# Mutating a minibinder against a DnaA N-terminal domain

The target is a DnaA N-terminal domain-containing protein from unclassified Acidobacteriota.

Target sequence: MPAAPLYAILNSEAGGAEPSNRAMTIWDQVLDALRPKMPAEDFRRWFGATAHASDSGDQITVWVPTESIRRHIVLHYGDAIDRALAALGRQNTLVRLIVGGGDEDDEEE

Starting binder sequence: SPRMRRLFYIASKNALRFNREYPDIDGQVHGEDGRMFLIIRKGNMEIIVQMQLQSEEEKEKIPELILRELQ

Here is the predicted structure of the unmutated complex.
């Protein structure tokens, strides 16, 4: 892996720097389906800092920043995520939300 | 991957901060092909930062550099 600077910012002004047909993970597609169904502030709060980790076909793994956010997503958006996956033809795929931060300020002390 | 989890931690911490502190800024995290990105949007501006494990000094500068670019 070449040594790139930490702040190598990809500028979207050029428009052709990256093909758009490689930009979308399955989690990106789920997020796009969810975004119009809730207020923008709620989407930012609960989903903005989540990230696709892997997709094995049987299971999608997503990193979530805190246990509080993970729990909220499971409790309040589980059905919406299932519906989004079904609309994408992935109704038999499990979503696994994993807390990705080692933050000592998490709820569990 | 422990490296990817650490990159996610850095990116997500910044995204949460922007989303909480700045109502007109949309902070997102994006993971793809072993890479981790912090994406910051304000109006019609978009800043994309690829996360890399550098010094702690460089990690602490990310919010200031982003805010400067959005001015």

All structures and changes in binding here come from computation, not measurement.

## 1. Phe8→Tyr and Ile25→Arg

The starting binder is the first template, the best design so far against which a candidate is compared. Its Phe8, on the first helix, nestles among target Ala49, Thr50, Ala51, Trp63, Val64, Pro65 and Gly100, while loop residue Ile25 grazes target Arg44.

After these mutations, predicted affinity is much lower, and the template stays. No reliable pose emerges. The tyrosine hydroxyl may fit poorly in a largely nonpolar pocket, or the new arginine may repel target Arg44.

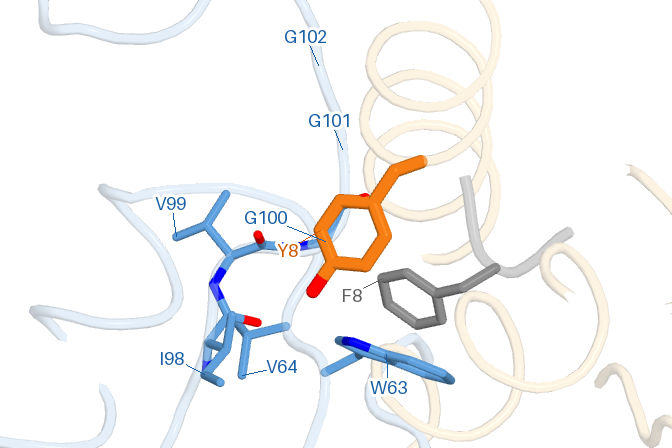
Phe8→Tyr, overlaid on the template's pose near target Trp63, Val64 and Gly100, with the old side chain gray, the new one orange and target residues blue. Throughout, dashed lines are the polar contacts of just the one model drawn; some don't hold up in repeat predictions, and the text doesn't count them.

## 2. Arg5→Phe and Leu16→His

Both positions lie on the binder's first helix. Arg5 hydrogen-bonds to the backbone of target Val99 and touches Gly100; Leu16 rests against target Ala49, Pro65 and Ile69.

The pair may render the binder less potent than the template, by prediction, and is dropped. Its placement on the target is uncertain. Polar histidine plausibly suits the hydrophobic patch less well than leucine, though a rigid ring at position 5 could also contribute.

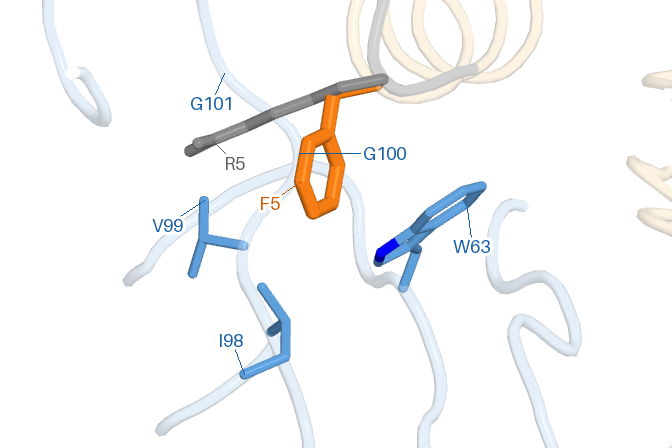
Arg5→Phe beside target Trp63, Val99 and Gly100.

## 3. Ile10→Ser and Gln54→Leu

Binder Ile10, on the first helix, has no persistent target contact. Gln54, in a loop, lies against target Leu6.

Predicted binding is better than the template's, so this candidate becomes the template. Ser10 also stays clear of the target, while Leu54 meets target Tyr7. Elsewhere, binder His30 and Glu32 gain hydrogen bonds to the backbone of target Ala23, and binder Arg35 to that of Asn21; binder Val29 loses target Ala51. Leucine may suit the nonpolar surface better than glutamine, but the two mutations' contributions cannot be separated.

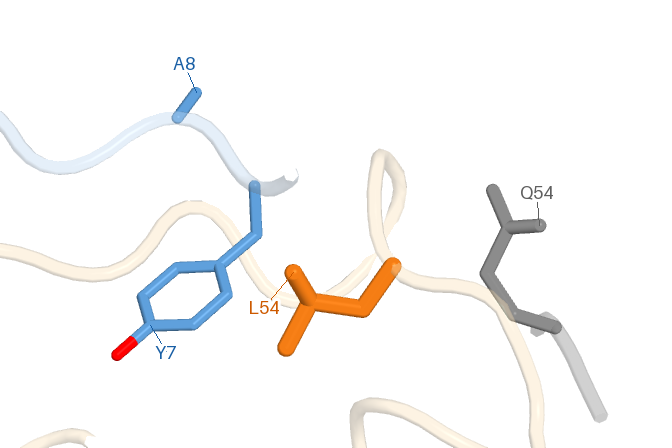
Gln54→Leu near target Tyr7 and Ala8, with the old binder overlaid on the new pose.

## 4. Gly31→Ala and Gln50→Asp

Gly31, on the binder's first strand, lightly touches target Thr25, Ala51 and His52. Gln50, on the third strand, packs against target Ala8 and shares a backbone hydrogen bond with it.

Set against the template, this candidate's computed binding is inferior, and it is set aside. The pose shifts: Ala31 still brushes target Ala51 and His52, but Asp50 has no lasting contact, and binder Phe8 loses target Ala49. Aspartate is short and favors strands poorly, so it may loosen the backbone pairing; the added methyl at 31 may also matter.

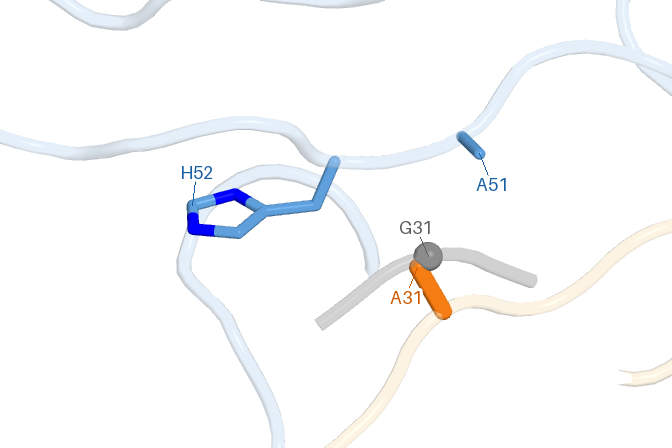
Gly31→Ala beside target Ala51 and His52.

## 5. Glu32→Gln and Leu53→Val

Glu32, on the binder's first strand, lies against target Arg22 and Ala23 and hydrogen-bonds to the Ala23 backbone. Loop residue Leu53 covers target Ala8.

The mutations yield a binder predicted to grip less firmly, leaving the template in place. Gln32 keeps the hydrogen bond but packs against target Thr25 instead, and Val53 only grazes target Pro5. Binder His30 also loses target Arg22 and its bond to Ala23. Removing a negative charge near Arg22, or shortening the side chain over Ala8, could account for the decline.

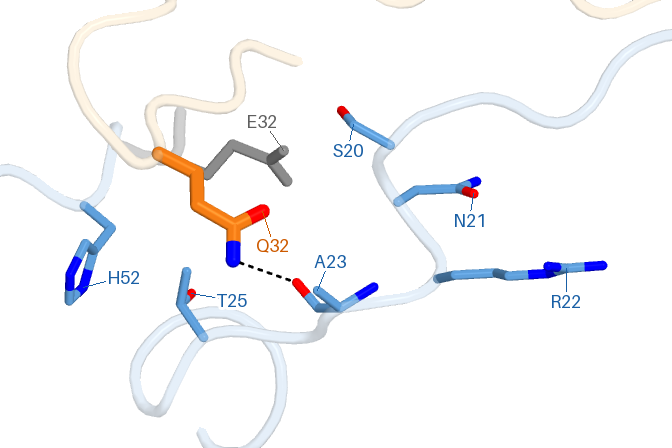
Glu32→Gln near target Arg22, Ala23 and Thr25.

## 6. Arg5→Ile and Val29→Ile

In the template, Arg5 touches target Trp63 and Gly100 and bonds to the Val99 backbone. Val29, on the binder's first strand, forms a backbone hydrogen bond with target Gly48 and packs against Ala49.

Introducing the two isoleucines increases predicted affinity, and both enter the template. Ile5 keeps the Trp63 contact without the hydrogen bond, while Ile29 repeats valine's contacts. A compact hydrophobic side chain may suit the tryptophan better than flexible, charged arginine, although neither mutation is tested alone.

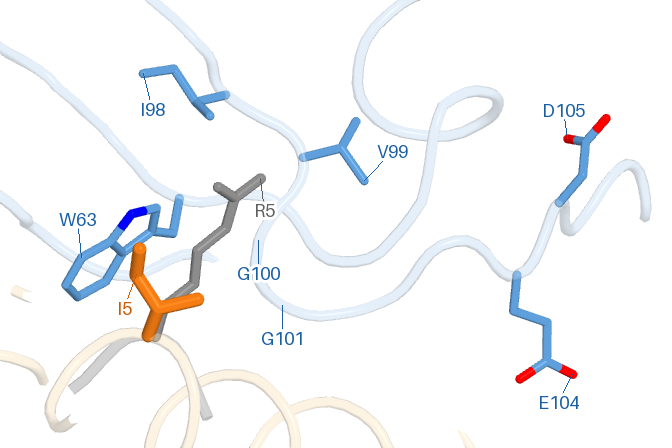
Arg5→Ile near target Trp63, Val99 and Gly100.

## 7. Glu32→Thr and Glu46→His

Binder Glu32 holds target Arg22 and Ala23. Glu46, on the binder's third strand, makes a backbone hydrogen bond with target Ser12.

With these mutations, computed affinity is lower, so the template is kept. The pose moves, and Thr32 merely skims target Thr25. His46 touches target Ala14 and pairs with Leu10, while binder Ile48 now pairs with target Ala8. This suggests that the strand pairing slips out of register, alongside the lost hold on Arg22 and Ala23.

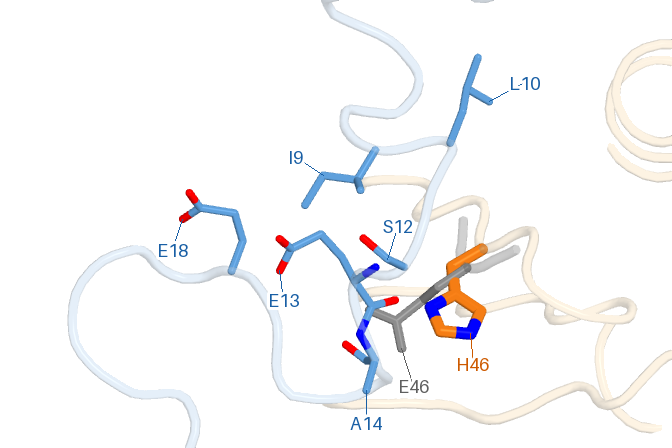
Glu46→His near target Leu10, Ser12 and Ala14.

## 8. Lys13→Tyr and Arg20→His

On the binder's first helix, Lys13 makes no consistent target contact, and Arg20 only just reaches target Ile69.

The prediction is that this pair may make the binder far less potent, and it is discarded. Neither new residue engages the target steadily, and binder Ile29 gains a contact with target Thr50. The contacts do not explain so large a decline. Both mutations remove positive charge and replace good helix formers, either of which might matter.

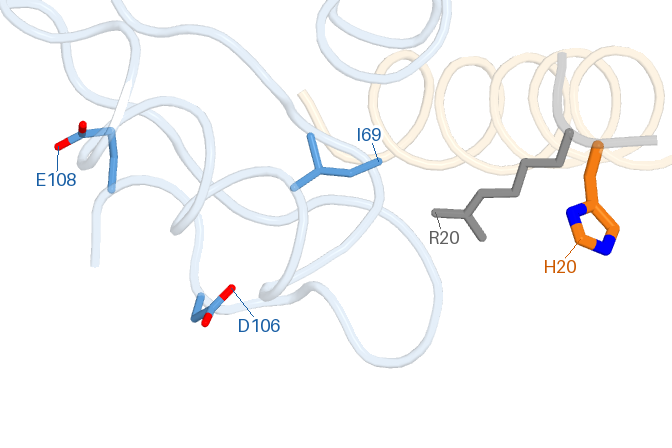
Arg20→His with target Ile69, Asp106 and Glu108.

## 9. Ser12→Leu and Asn19→Asp

Binder Ser12 sits at the edge of contact with target Ala49 and Pro65. Farther along the same helix, Asn19 packs against target Arg44 and hydrogen-bonds with it, including to its backbone.

Modelled binding is far worse than that of the template, which stands. No dependable pose is found. Leucine may be too bulky where the helix approaches the target. Aspartate might seem a natural partner for arginine, but it lacks the side-chain amide that can donate a hydrogen bond to a backbone carbonyl.

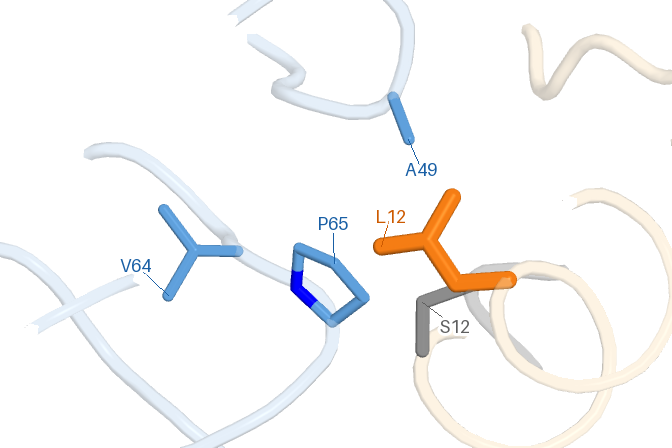
Ser12→Leu beside target Ala49, Val64 and Pro65.

## 10. Arg20→Leu and Glu46→Asp

Binder Arg20 brushes target Ile69, and binder Glu46 pairs with the backbone of target Ser12.

Compared with the template, this candidate is predicted to be inferior and is not retained. In a shifted pose, Leu20 meets target Arg45 and Asp46 has no stable contact. Binder Ile29, His30 and Glu32 lose their hydrogen bonds to target Gly48, Asp28 and Ala23, respectively. Aspartate preserves the charge but may weaken the strand, or Leu20 may draw the helix into a different position.

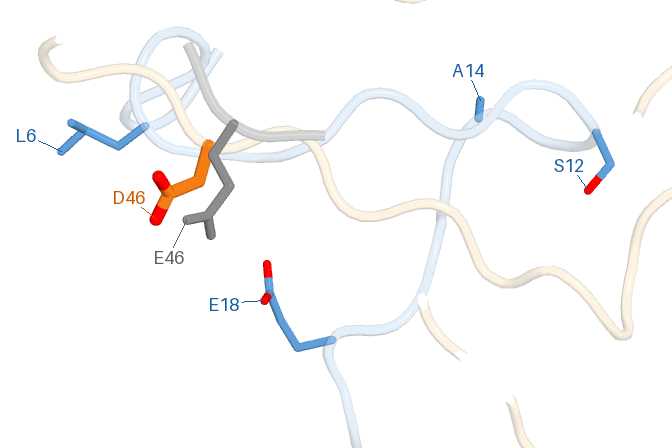
Glu46→Asp near target Ser12, Ala14 and Glu18.

## 11. Met4→Phe and Met36→Glu

Met4, on the binder's first helix, touches target Trp63. Met36, on its second strand, contacts target Ala51 and Trp63.

These mutations give a binder expected to grip much less firmly, so the template is unchanged. The complex cannot be placed with confidence. Glutamate would put a charge against a nonpolar surface, and phenylalanine may not fit where flexible methionine does.

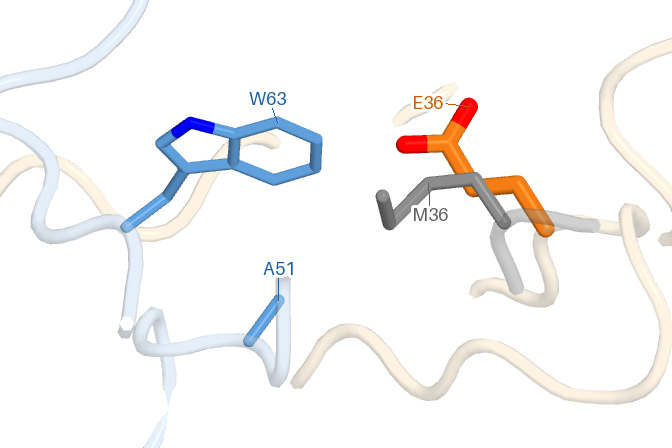
Met36→Glu beside target Ala51 and Trp63, overlaid on the template's pose.

## 12. Asp26→Tyr and Glu32→Met

On the binder's first strand, Asp26 forms a salt bridge with target Arg44, and Glu32 engages target Arg22 and Ala23.

Introducing this pair sharply decreases predicted affinity, and neither mutation is kept. The pose shifts. Tyr26 still touches Arg44 but cannot form the salt bridge, and Met32 makes only faint contact with Arg22 and Ala23. Binder Arg35 ends up close to the like-charged target Arg22. Losing both acids probably leaves the target's arginines poorly complemented.

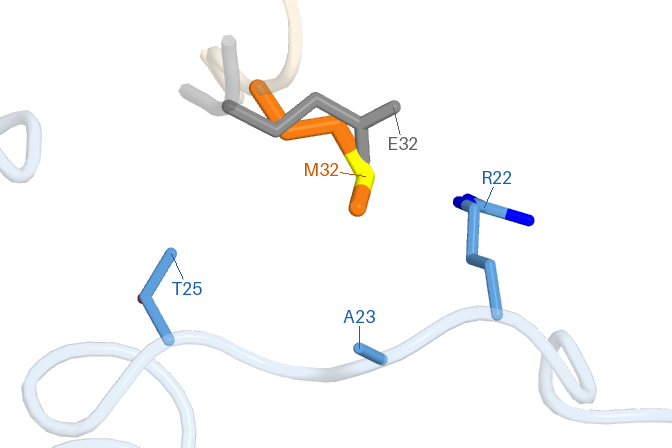
Glu32→Met near target Arg22, Ala23 and Thr25.

## 13. Leu16→Met and Met36→Tyr

Binder Leu16 fills the patch formed by target Ala49, Pro65 and Ile69, while binder Met36 lies against target Ala51 and Trp63.

After these mutations, modelled affinity is far lower, and the template remains. There is no trustworthy pose to inspect. Together with the earlier His16 and Glu36 candidates, this hints that shape matters as well as hydrophobicity: methionine lacks leucine's branch, and tyrosine is bulkier and stiffer than methionine. Either could be responsible.

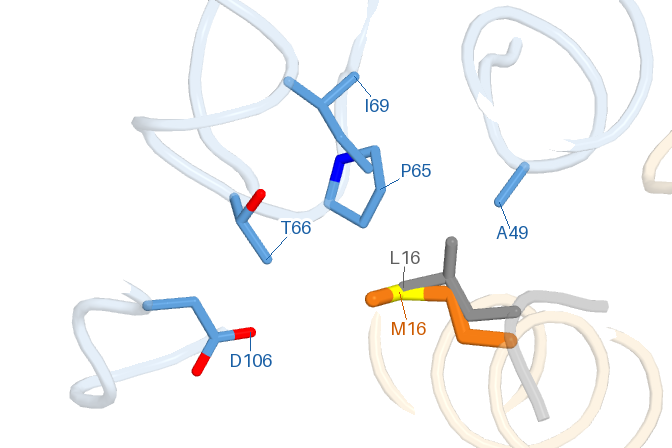
Leu16→Met among target Ala49, Pro65 and Ile69.

## 14. Ile48→Met and Glu58→Asp

Ile48, on the binder's third strand, shares a backbone hydrogen bond with target Leu10. Glu58, on the second helix, skims target Pro5.

The computed result is that the pair may leave the binder less potent, so it is not carried forward. Met48 pairs with target Ile9 instead and touches Arg22, while Asp58 packs against Pro5. Binder Val49 loses target Ile9, though Gln50 gains packing on target Ala8. Beta-branched isoleucine may hold the strand pairing better than methionine, and aspartate may weaken the helix.

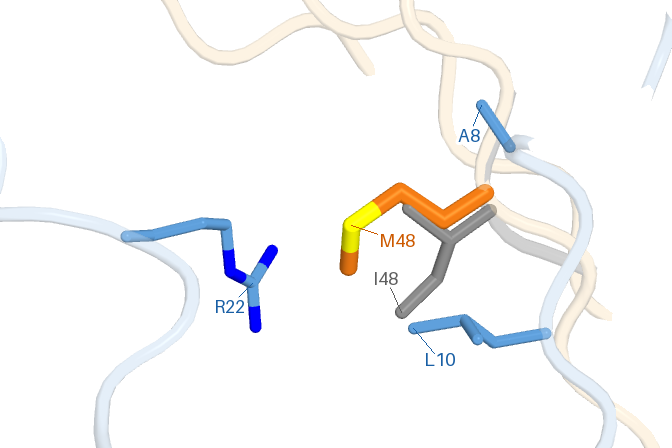
Ile48→Met near target Ala8, Leu10 and Arg22.

## 15. Gly27→Ala and Ile29→Val

On the binder's first strand, Gly27 lightly touches target Gly48. Ile29 bonds to the Gly48 backbone and packs against target Ala49.

Predicted binding is better than the template's, and this candidate takes its place. The contacts at both positions are unchanged, so they do not explain the gain. Alanine may stiffen the strand. The return to valine also suggests, without proving, that Ile5 mattered more than Ile29 in candidate 6.

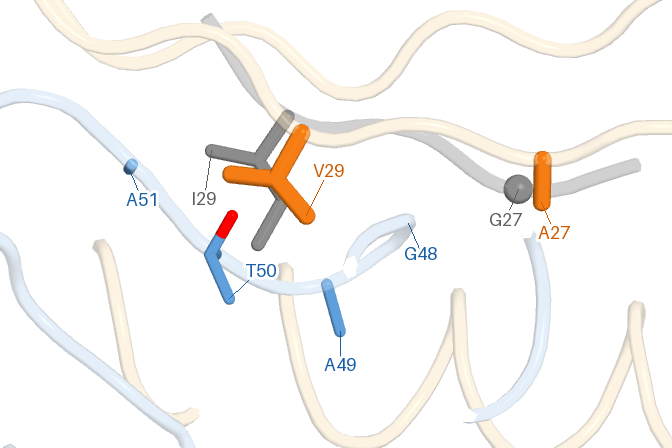
Ile29→Val and Gly27→Ala beside target Gly48, Ala49, Thr50 and Ala51.

## 16. Phe8→Leu and Gly31→Phe

Binder Phe8 occupies the pocket lined by target Ala49 to Ala51, Trp63 to Pro65 and Gly100. Binder Gly31 grazes target Thr25, Ala51 and His52.

Set against the template, the candidate's predicted binding is greatly inferior, and it is dropped. No convincing pose results. Leucine may underfill the pocket, while a ring at 31 may crowd a spot where even alanine accompanied a predicted decline.

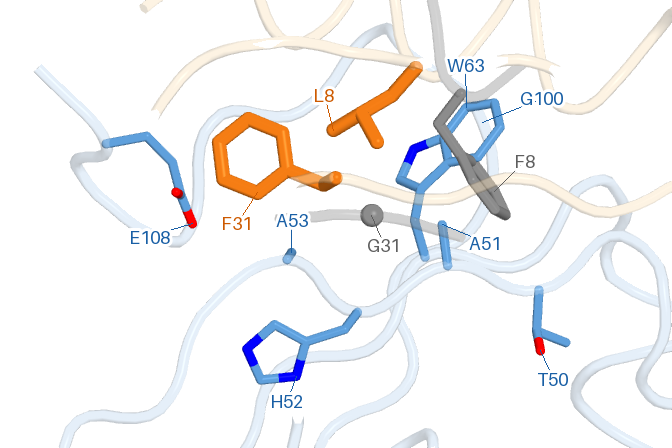
Phe8→Leu and Gly31→Phe near target Ala51, His52 and Trp63.

## The final design and what the predictions favor

Candidate 15 is the best overall, with a confidently modelled interface and far better predicted binding than the start. It carries Arg5→Ile, Ile10→Ser, Gly27→Ala and Gln54→Leu.

Final binder sequence: SPRMIRLFYSASKNALRFNREYPDIDAQVHGEDGRMFLIIRKGNMEIIVQMQLLSEEEKEKIPELILRELQ

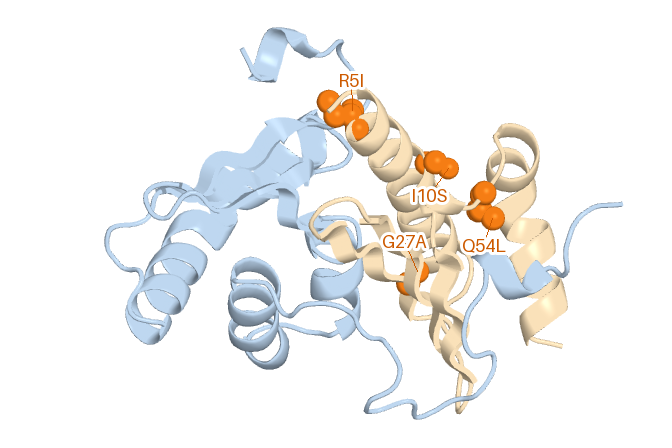
The final complex, with the target pale blue, the binder pale orange and side chains that differ from the start as orange spheres.

Because mutations come in pairs, each positional preference is an inference. The predictions favor well-fitted hydrophobic side chains on the binder: Phe8 in the pocket by target Trp63 and Pro65, Leu16 against target Ala49, Pro65 and Ile69, and Ile5 and Met36 against Trp63. Binder leucines at 53 and 54 cover target Ala8. Small residues appear to suit binder positions 12 and 31, where space seems limited.

Around that core, the predictions favor binder Asp26 and Asn19 beside target Arg44, Glu32 beside target Arg22 and Ala23, and His30 bonding to target Ala23 and Asp28. They also favor intact backbone pairing of binder Val29 with target Gly48, Ile48 with target Leu10, and Gln50 with target Ala8.

The changes to avoid, on these predictions, are adding polarity or altering shape at the hydrophobic anchors, adding bulk at 12 or 31, removing the acids that face target arginines, and unsettling the third strand at 46, 48 or 50. Replacing binder Lys13 and Arg20 together also looks costly, despite their slight contact with the target.